The target was a bacterial RidA family protein, and the binder was a 124-residue nanobody.

Target sequence: MAQARQVFDNLRQTLAAAGCSFGDVVKVTLFLTDVSDRSRINSVRQEHFGASRPASTLVEVSALAVPGAKVEVEAIAVMPS

Starting nanobody: QVQLQESGGGLVQAGGSLKLSCTASGLTSSNIIMGWFRQIARKKREFVASIHVPTGKTNYLDSVKGRFIISRDDAKNTLYLQMNSLKPEDTAVYYCAADEVRGRTVRIGGFEYWGQGTQVTVSS

The predicted pose of the binder on its target:
């Protein structure tokens, strides 16, 4: 699950660029090419979100746009005022 | 189409300064975050600095805080990064990036728009 750790690291850096942490995330959507990876990806997700409980959607898709990608994550955060 | 074009990179000795520029065109939203990322050789790309254009609020990577200053000229649609007290570890390709915000809500999946990058090399 090296891809999962990489996508969450990218998410952390994009959050930081918006002045946000994982605690500011209100919605997360995970896209997998193979839903059997769900428990491994949930481990990585929980490692980053900790006690935060954003609304969460996980789905299997037939393919992701980047060749070879097995996981993608998208989030919505609310910038602190 | 949104285009970002960086300039101002180069070779500088340690302790020196450089100012990077990024000219944006094609942005139709005023509620944007603009920022700088860098790619150090053989490492993951890392966040450096950002500005939320409507509010002027800035964020910095801890290791550059106090040395780098992000700013923007609204009239020229240009983002700047003043890099002071440069160290050899600041050597990287620096990328300008931009992303749209809706109210205070931001989509977090990666910045949508990127420049081609400008090389900054700091010699000891």
């Amino acid at each position: 699950m090296a891809q999962a750790r990489q996508v969450f690291d990218n998410l952390r850096q994009t959050l930081a660029a918006a002045g946000c942490s994982f605690g500011d995330v209100v919605k997360v959507t995970l896209f997998l090419t193979d839903v059997s990876d769900r428990s491994r990806i949930n481990s990585v997700r929980q490692e980053h979100f900790g006690a935060s409980r954003p609304a969460s959607t996980l789905v299997e898709v037939s393919a992701l746009a980047v060749p070879g990608a097995k996981v993608e994550v998208e989030a919505i955060a609310v910038m602190p005022s | 189409q949104v285009q970002l074009q960086e300039s101002g990179g180069g070779l500088v000795q340690a302790g020196g300064s450089l100012k990077l520029s990024c000219t944006a065109s094609g942005l139709t939203s005023s509620n944007i975050i603009m920022g700088w990322f860098r790619q150090i050789a053989r490492k993951k790309r890392e966040f450096v600095a950002s500005i939320h254009v409507p509010t002027g609020k800035t964020n910095y990577l801890d290791s550059v805080k106090g040395r780098f200053i992000i700013s923007r000229d609204d009239a020229k649609n240009t983002l700047y990064l003043q890099m002071n007290s440069l160290k050899p570890e600041d050597t990287a390709v620096y990328y300008c990036a931009a992303d749209e915000v809706r109210g205070r809500t931001v989509r977090i999946g990666g910045f949508e728009y990127w420049g081609q990058g400008t090389q900054v090399t700091v010699s000891s």

The site combined a target helix, including Thr14, Ala17 and Ala18, with a strand running from Val73 to Val78 and the loop residue Met79. Numbering is sequential along each chain rather than by an antibody scheme, and all substitutions were in the nanobody. Every structure and outcome here was computed, and none was measured at the bench.

At the outset, the nanobody's CDR3 loop lay along the target strand, with backbone hydrogen bonds from its Arg104, Val106 and Ile108 to target Met79, Ala77 and Ala75, respectively. Framework residues and CDR2 met the helix. This design served as the current lead.

Trial 1 made p.Val106Ala and p.Phe111Leu, both in CDR3. Val106 had rested against target Ala18 and Met79, and Phe111 against target Thr14 and Ala17. The pair was disfavored by the calculation, and no reliable pose emerged. Both substitutions shrank hydrophobic side chains, probably leaving too little surface to cover the site.

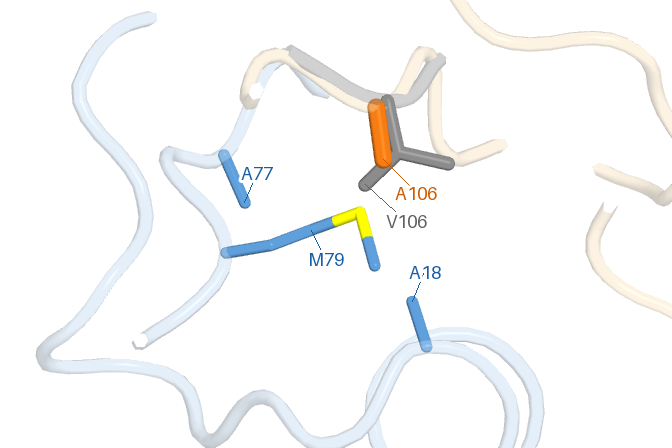
The p.Val106Ala substitution beside target Ala18, Ala77 and Met79, with the old side chain gray, the new one orange and target residues blue. These views use one predicted model apiece and draw its polar contacts as dashes; the discussion ignores those that don't recur across predictions.

Trial 2 introduced p.Ile108Leu and p.Gly110Thr. Ile108 had nestled among target Leu11, Thr14, Leu15 and Ala75, while Gly110 only brushed Thr14. This variant was a better predicted binder and became the current lead. Both positions kept their contacts, and nanobody Gly109 gained a backbone hydrogen bond to target Thr14. Leucine's different branching or threonine's more restricted backbone may have settled the loop.

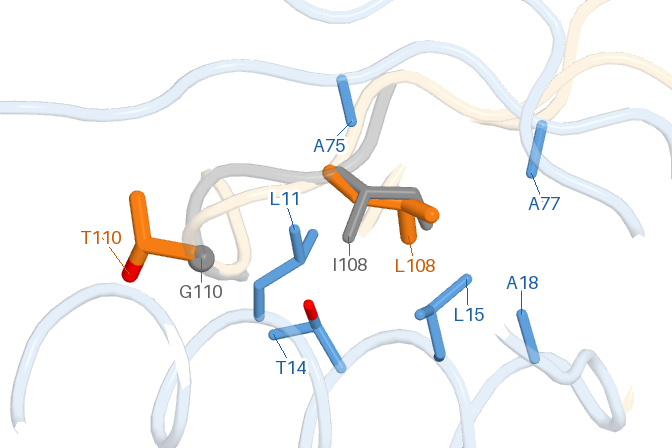
The p.Ile108Leu and p.Gly110Thr substitutions with target Leu11, Thr14, Leu15 and Ala75.

Trial 3 combined p.Ile33Val in CDR1 with p.Phe111Leu. Ile33 had contacted target Ala18 and Met79, and Phe111 had covered Thr14 and Ala17 on the helix. The change was predicted to impair binding severely. The nanobody could not be placed with confidence, perhaps because two nonpolar contacts had been trimmed at once.

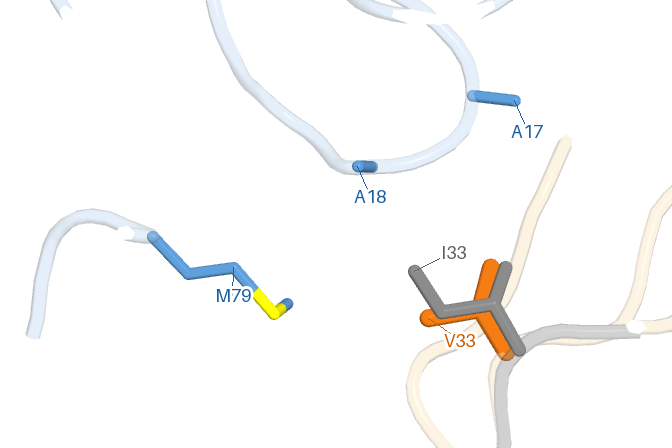
The p.Ile33Val substitution near target Ala17, Ala18 and Met79.

Trial 4 paired p.Ile33Val, again facing target Ala18 and Met79, with p.Thr105Leu in CDR3, where threonine had skimmed target Ile76, Ala77 and Val78. The result was a poorer predicted binder. Val33 only grazed target Ala17 and Met79, Leu105 made little contact, and the Gly109 hydrogen bond disappeared. Valine, one carbon shorter than isoleucine, seemed to fall short of the target surface.

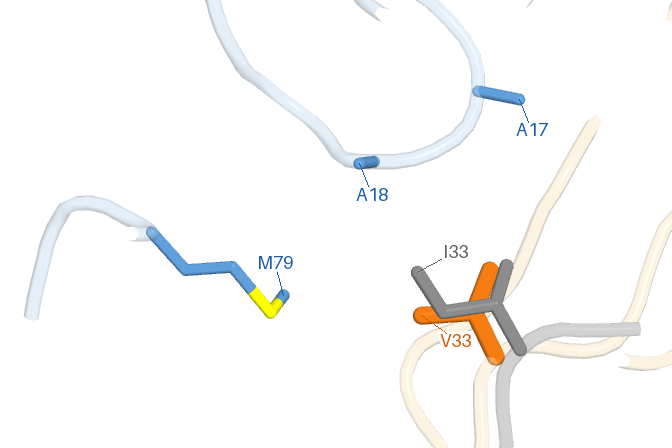
Target Ala17, Ala18 and Met79 around p.Ile33Val.

Trial 5 tested p.Asn59Ile in CDR2 and p.Gly109Leu. Asn59 had lightly touched target Ala16 through Gly19, and Gly109 had bonded to target Thr14 through its backbone. The calculation disfavored the pair. Ile59 stayed peripheral, while Leu109 lost the hydrogen bond and lay against target Glu72 and Glu74. Nanobody Leu108 also stopped packing against target Ala75. Trading a hydrogen bond for a greasy side chain beside acidic residues was a plausible cost.

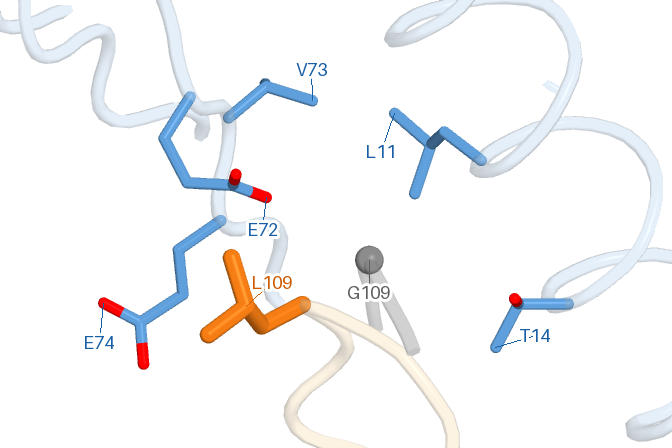
The p.Gly109Leu substitution with target Thr14, Glu72 and Glu74.

In trial 6, p.Ile33Tyr replaced the contact with target Ala18 and Met79, and p.Thr105Leu replaced the light touch on the target strand. Predicted binding was much poorer, with no dependable pose. Tyrosine may have been too bulky for the space that isoleucine filled.

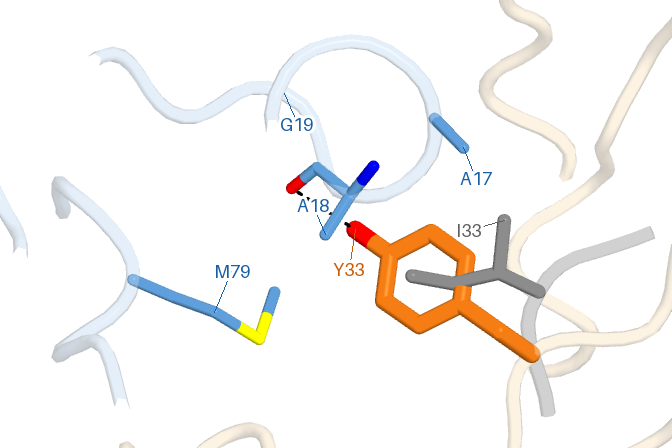
The p.Ile33Tyr substitution beside target Ala18, Gly19 and Met79.

Trial 7 brought p.Thr105Pro, at the residue skimming target Ile76 through Val78, together with p.Phe111His, over target Thr14 and Ala17. These were strongly disfavored by the calculation, which left the pose uncertain. Proline could have distorted the backbone between two strand-pairing residues, and histidine offered a more polar ring to a largely nonpolar patch.

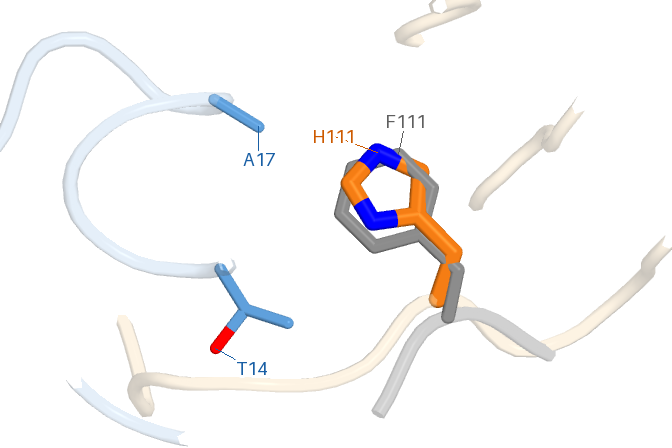
The p.Phe111His variant, laid onto the earlier design's pose, with target Thr14 and Ala17.

Trial 8 made p.Ser50Asp in CDR2 and p.Phe111Tyr. Ser50 had touched target Ala17 and hydrogen bonded to its backbone, while Phe111 met that same alanine and Thr14. The variant was a far poorer predicted binder and had no trustworthy pose. Aspartate normally cannot donate a hydrogen bond as serine can, and its charge or tyrosine's added hydroxyl may have been costly to bury.

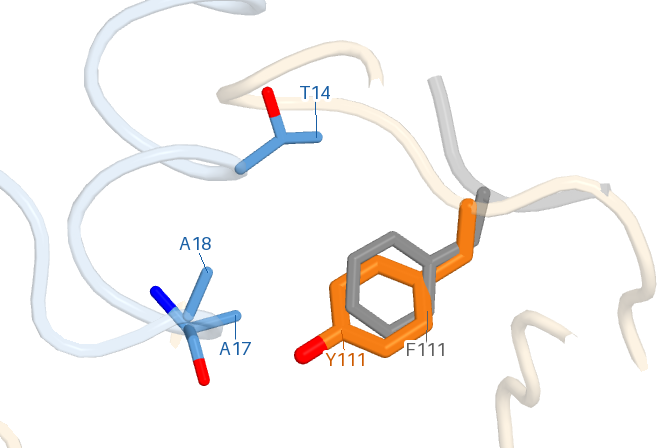
The p.Phe111Tyr variant, laid onto the earlier design's pose, with target Thr14, Ala17 and Ala18.

Trial 9 introduced p.Ser50Trp and p.Val106Trp. Ser50 had sat against target Ala17, and Val106 against target Ala77 and Met79. Together they were predicted to impair binding greatly, and no convincing complex formed. Both old residues lay close enough to hydrogen bond with the target backbone, so large indole rings probably lacked room.

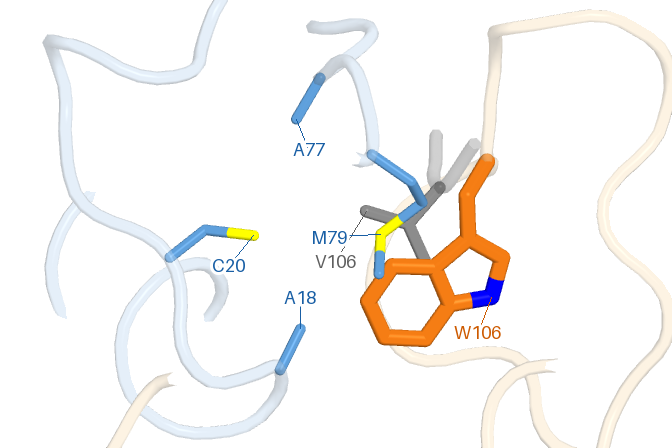
The p.Val106Trp substitution among target Ala18, Cys20, Ala77 and Met79.

Trial 10 joined p.Asn59Ile with p.Thr105Leu. The old residues had made only glancing contact, Asn59 with target Ala16 through Gly19 and Thr105 with target Ile76 through Val78. The combination was strongly favored by the calculation and became the current lead. Leu105 now packed against target Ile76 and Val78, while Ile59 remained at the margin. Nanobody Phe37 gained contact with target Thr14, and the Leu108 side chain exchanged target Leu11 and Ala75 for Ala18.

Hydrophobic cover for the strand was an attractive explanation, though neither substitution was tested alone. Both had appeared in disfavored pairs, so either their earlier partners had been costly or the two worked best together.

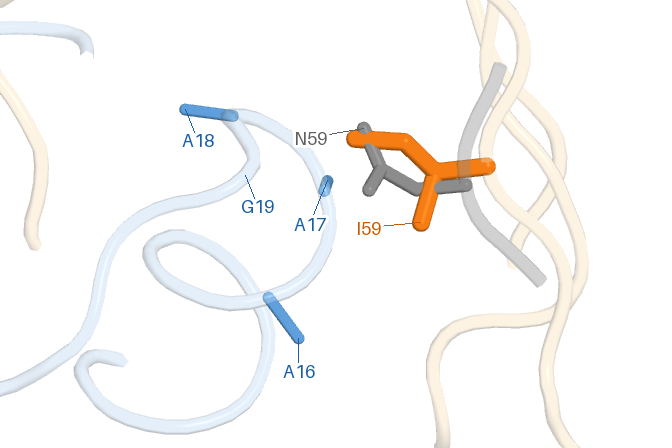
The p.Asn59Ile substitution beside target Ala16, Ala17, Ala18 and Gly19.

Trial 11 tried p.His52Glu in CDR2 with p.Phe111Leu. His52 had leaned on target Met79, and Phe111 on target Thr14 and Ala17. A much poorer predicted binder resulted. Glu52 scarcely reached Met79, and Leu111 had no stable contact. Nanobody Arg104 shifted its packing from target Val78 to Met79 and gained a hydrogen bond to the Pro80 backbone at the expense of one to Met79, while Leu108 left target Ala18. Losing both rings likely loosened the fit.

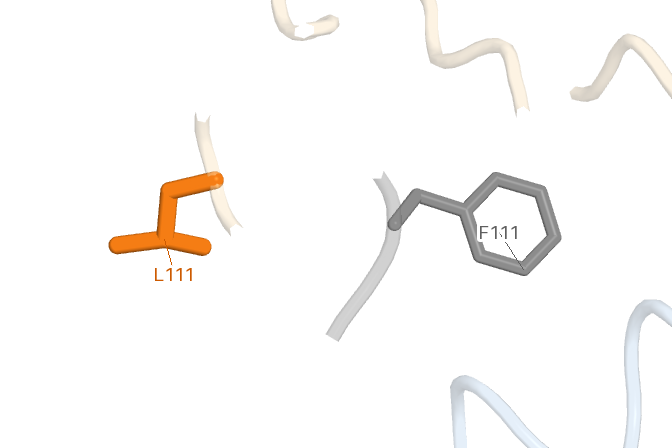
The p.Phe111Leu substitution, with the old binder laid onto the new pose and no target residue close enough to be drawn.

Trial 12 applied p.Leu108Ile and p.Thr110Gly, restoring the starting residues. Leu108 had fitted against target Thr14, Leu15 and Ala18, and Thr110 had brushed Thr14. The reversal was heavily disfavored and gave no reliable pose. This agreed with trial 2, but still did not separate side-chain shape at position 108 from backbone flexibility at 110.

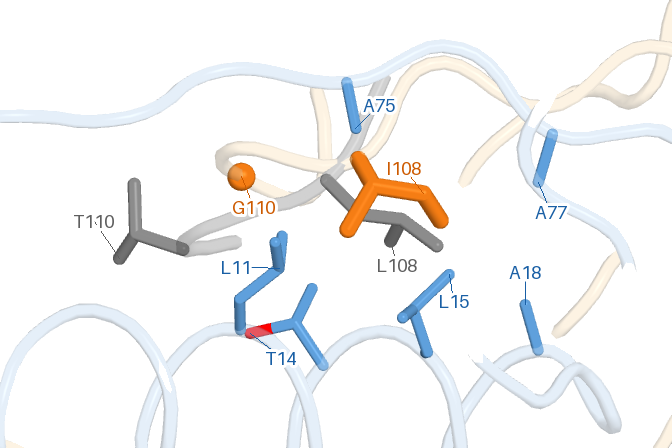
The p.Leu108Ile and p.Thr110Gly substitutions with target Thr14, Leu15, Ala18 and Ala75.

Trial 13 made p.Leu105Phe, over target Ile76 and Val78, and p.Leu108Tyr, against target Thr14, Leu15 and Ala18. Binding was predicted to be sharply impaired, and the placement was uncertain. Rigid aromatic rings may not have fitted where the leucines did, particularly between helix and strand at position 108.

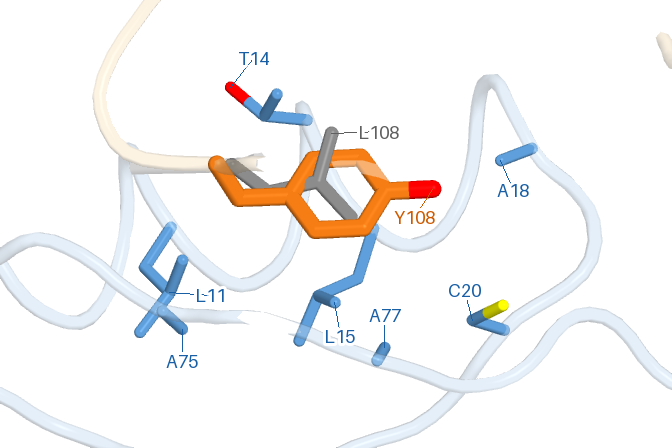
The p.Leu108Tyr substitution among target Leu11, Thr14, Leu15, Ala18 and Ala75.

Trial 14 repeated p.Ile33Val and p.Phe111Leu on the current lead, where Ile33 still met target Ala18 and Met79 and Phe111 still met Thr14 and Ala17. The calculation again strongly disfavored them and found no credible pose. The substitutions from trial 10 apparently could not offset the smaller side chains.

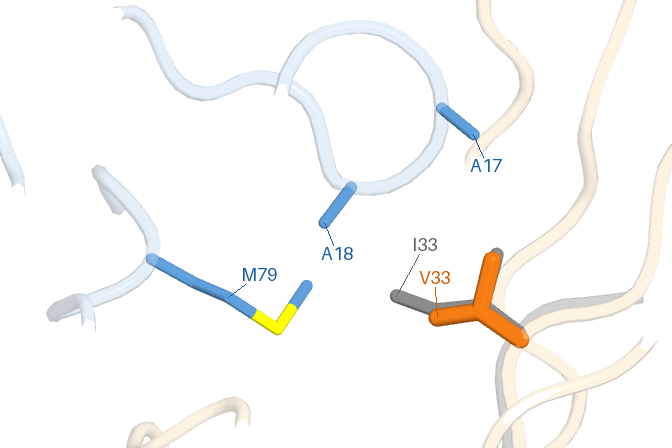
The p.Ile33Val substitution with target Ala17, Ala18 and Met79.

Trial 15 combined p.His52Asn, at the contact with target Met79, and p.Leu108Asp, at the contact with target Thr14, Leu15 and Ala18. This was a far poorer predicted binder, without a well-defined pose. Burying a carboxylate in a hydrophobic groove was a likely penalty, and asparagine offered methionine less surface than histidine had.

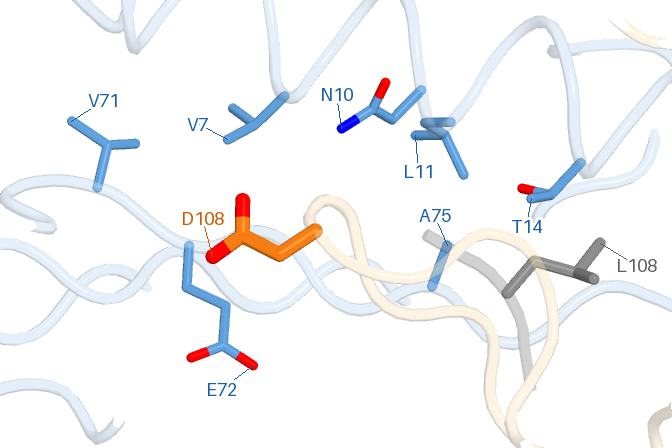
The p.Leu108Asp variant, laid onto the earlier design's pose, near target Leu11, Thr14 and Ala75.

Trial 16 paired p.Val106Ile with p.Phe111Leu. Val106 had contacted target Ala77 and Met79, and Phe111 target Thr14 and Ala17. The pair was predicted to impair binding substantially. Ile106 kept the old contacts and added target Ala18, and nanobody Lys44 formed a salt bridge with target Asp9. However, Leu111 lost target Ala17, His52 lost Met79, Leu108 lost Ala18, and the Gly109 hydrogen bond vanished. Leucine may have covered too little of the helix, or the larger Ile106 may have displaced its neighbors.

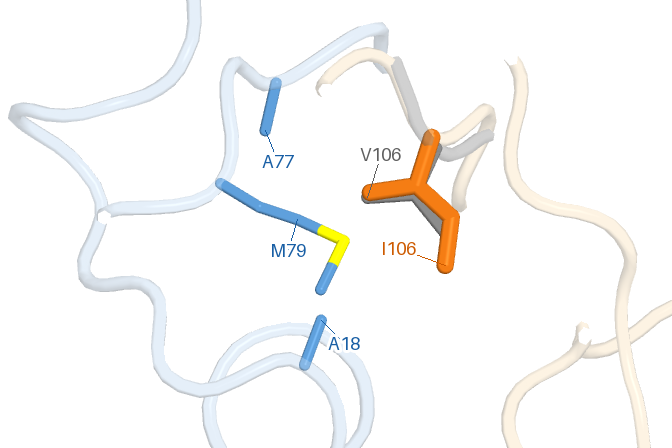
The p.Val106Ile substitution beside target Ala18, Ala77 and Met79.

The best design overall came from trial 10 and carried p.Asn59Ile, p.Thr105Leu, p.Ile108Leu and p.Gly110Thr. It was a far better predicted binder than the starting nanobody, with a confidently modelled interface.

Final nanobody: QVQLQESGGGLVQAGGSLKLSCTASGLTSSNIIMGWFRQIARKKREFVASIHVPTGKTIYLDSVKGRFIISRDDAKNTLYLQMNSLKPEDTAVYYCAADEVRGRLVRLGTFEYWGQGTQVTVSS

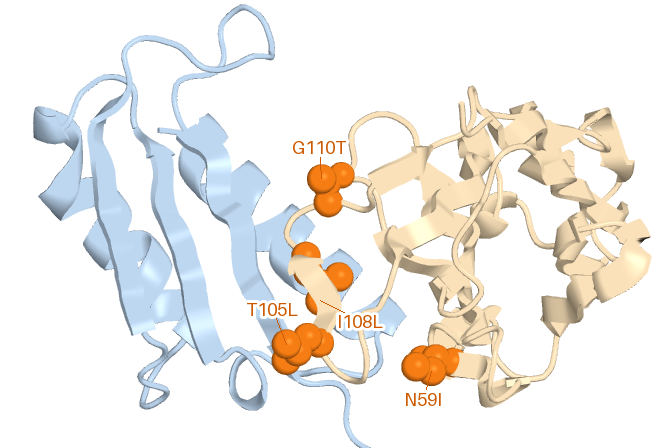
The whole final complex, with the target pale blue, the nanobody pale orange and side chains that differ from the start as orange spheres.

For this target, the predictions favored a CDR3 that paired its backbone with the target strand through Arg104, Val106 and Leu108, with Arg107 forming a salt bridge to target Glu74. Medium-sized aliphatic side chains suited this region: Leu105 over target Ile76 and Val78, Val106 against Ala77 and Met79, and Leu108 against Thr14, Leu15 and Ala18. Nanobody Ile33, His52 and Val101 surrounded target Met79. On the helix, the favored design used aromatic Phe37, Phe47 and Phe111, a small hydrogen-bonding Ser50 at target Ala17, and Gly109 at target Thr14. Ile59 and Thr110 accompanied the gains, but their slight contacts did not explain them.

Because substitutions always came in pairs, individual preferences remained inferences. The predictions argued against replacing Phe111, since every variant that did so was disfavored, and against shrinking Ile33 or Val106. They also favored keeping bulky rings out of positions 33, 50, 106 and 108, acidic side chains out of 50, 52 and 108, proline out of 105, and leucine out of 109.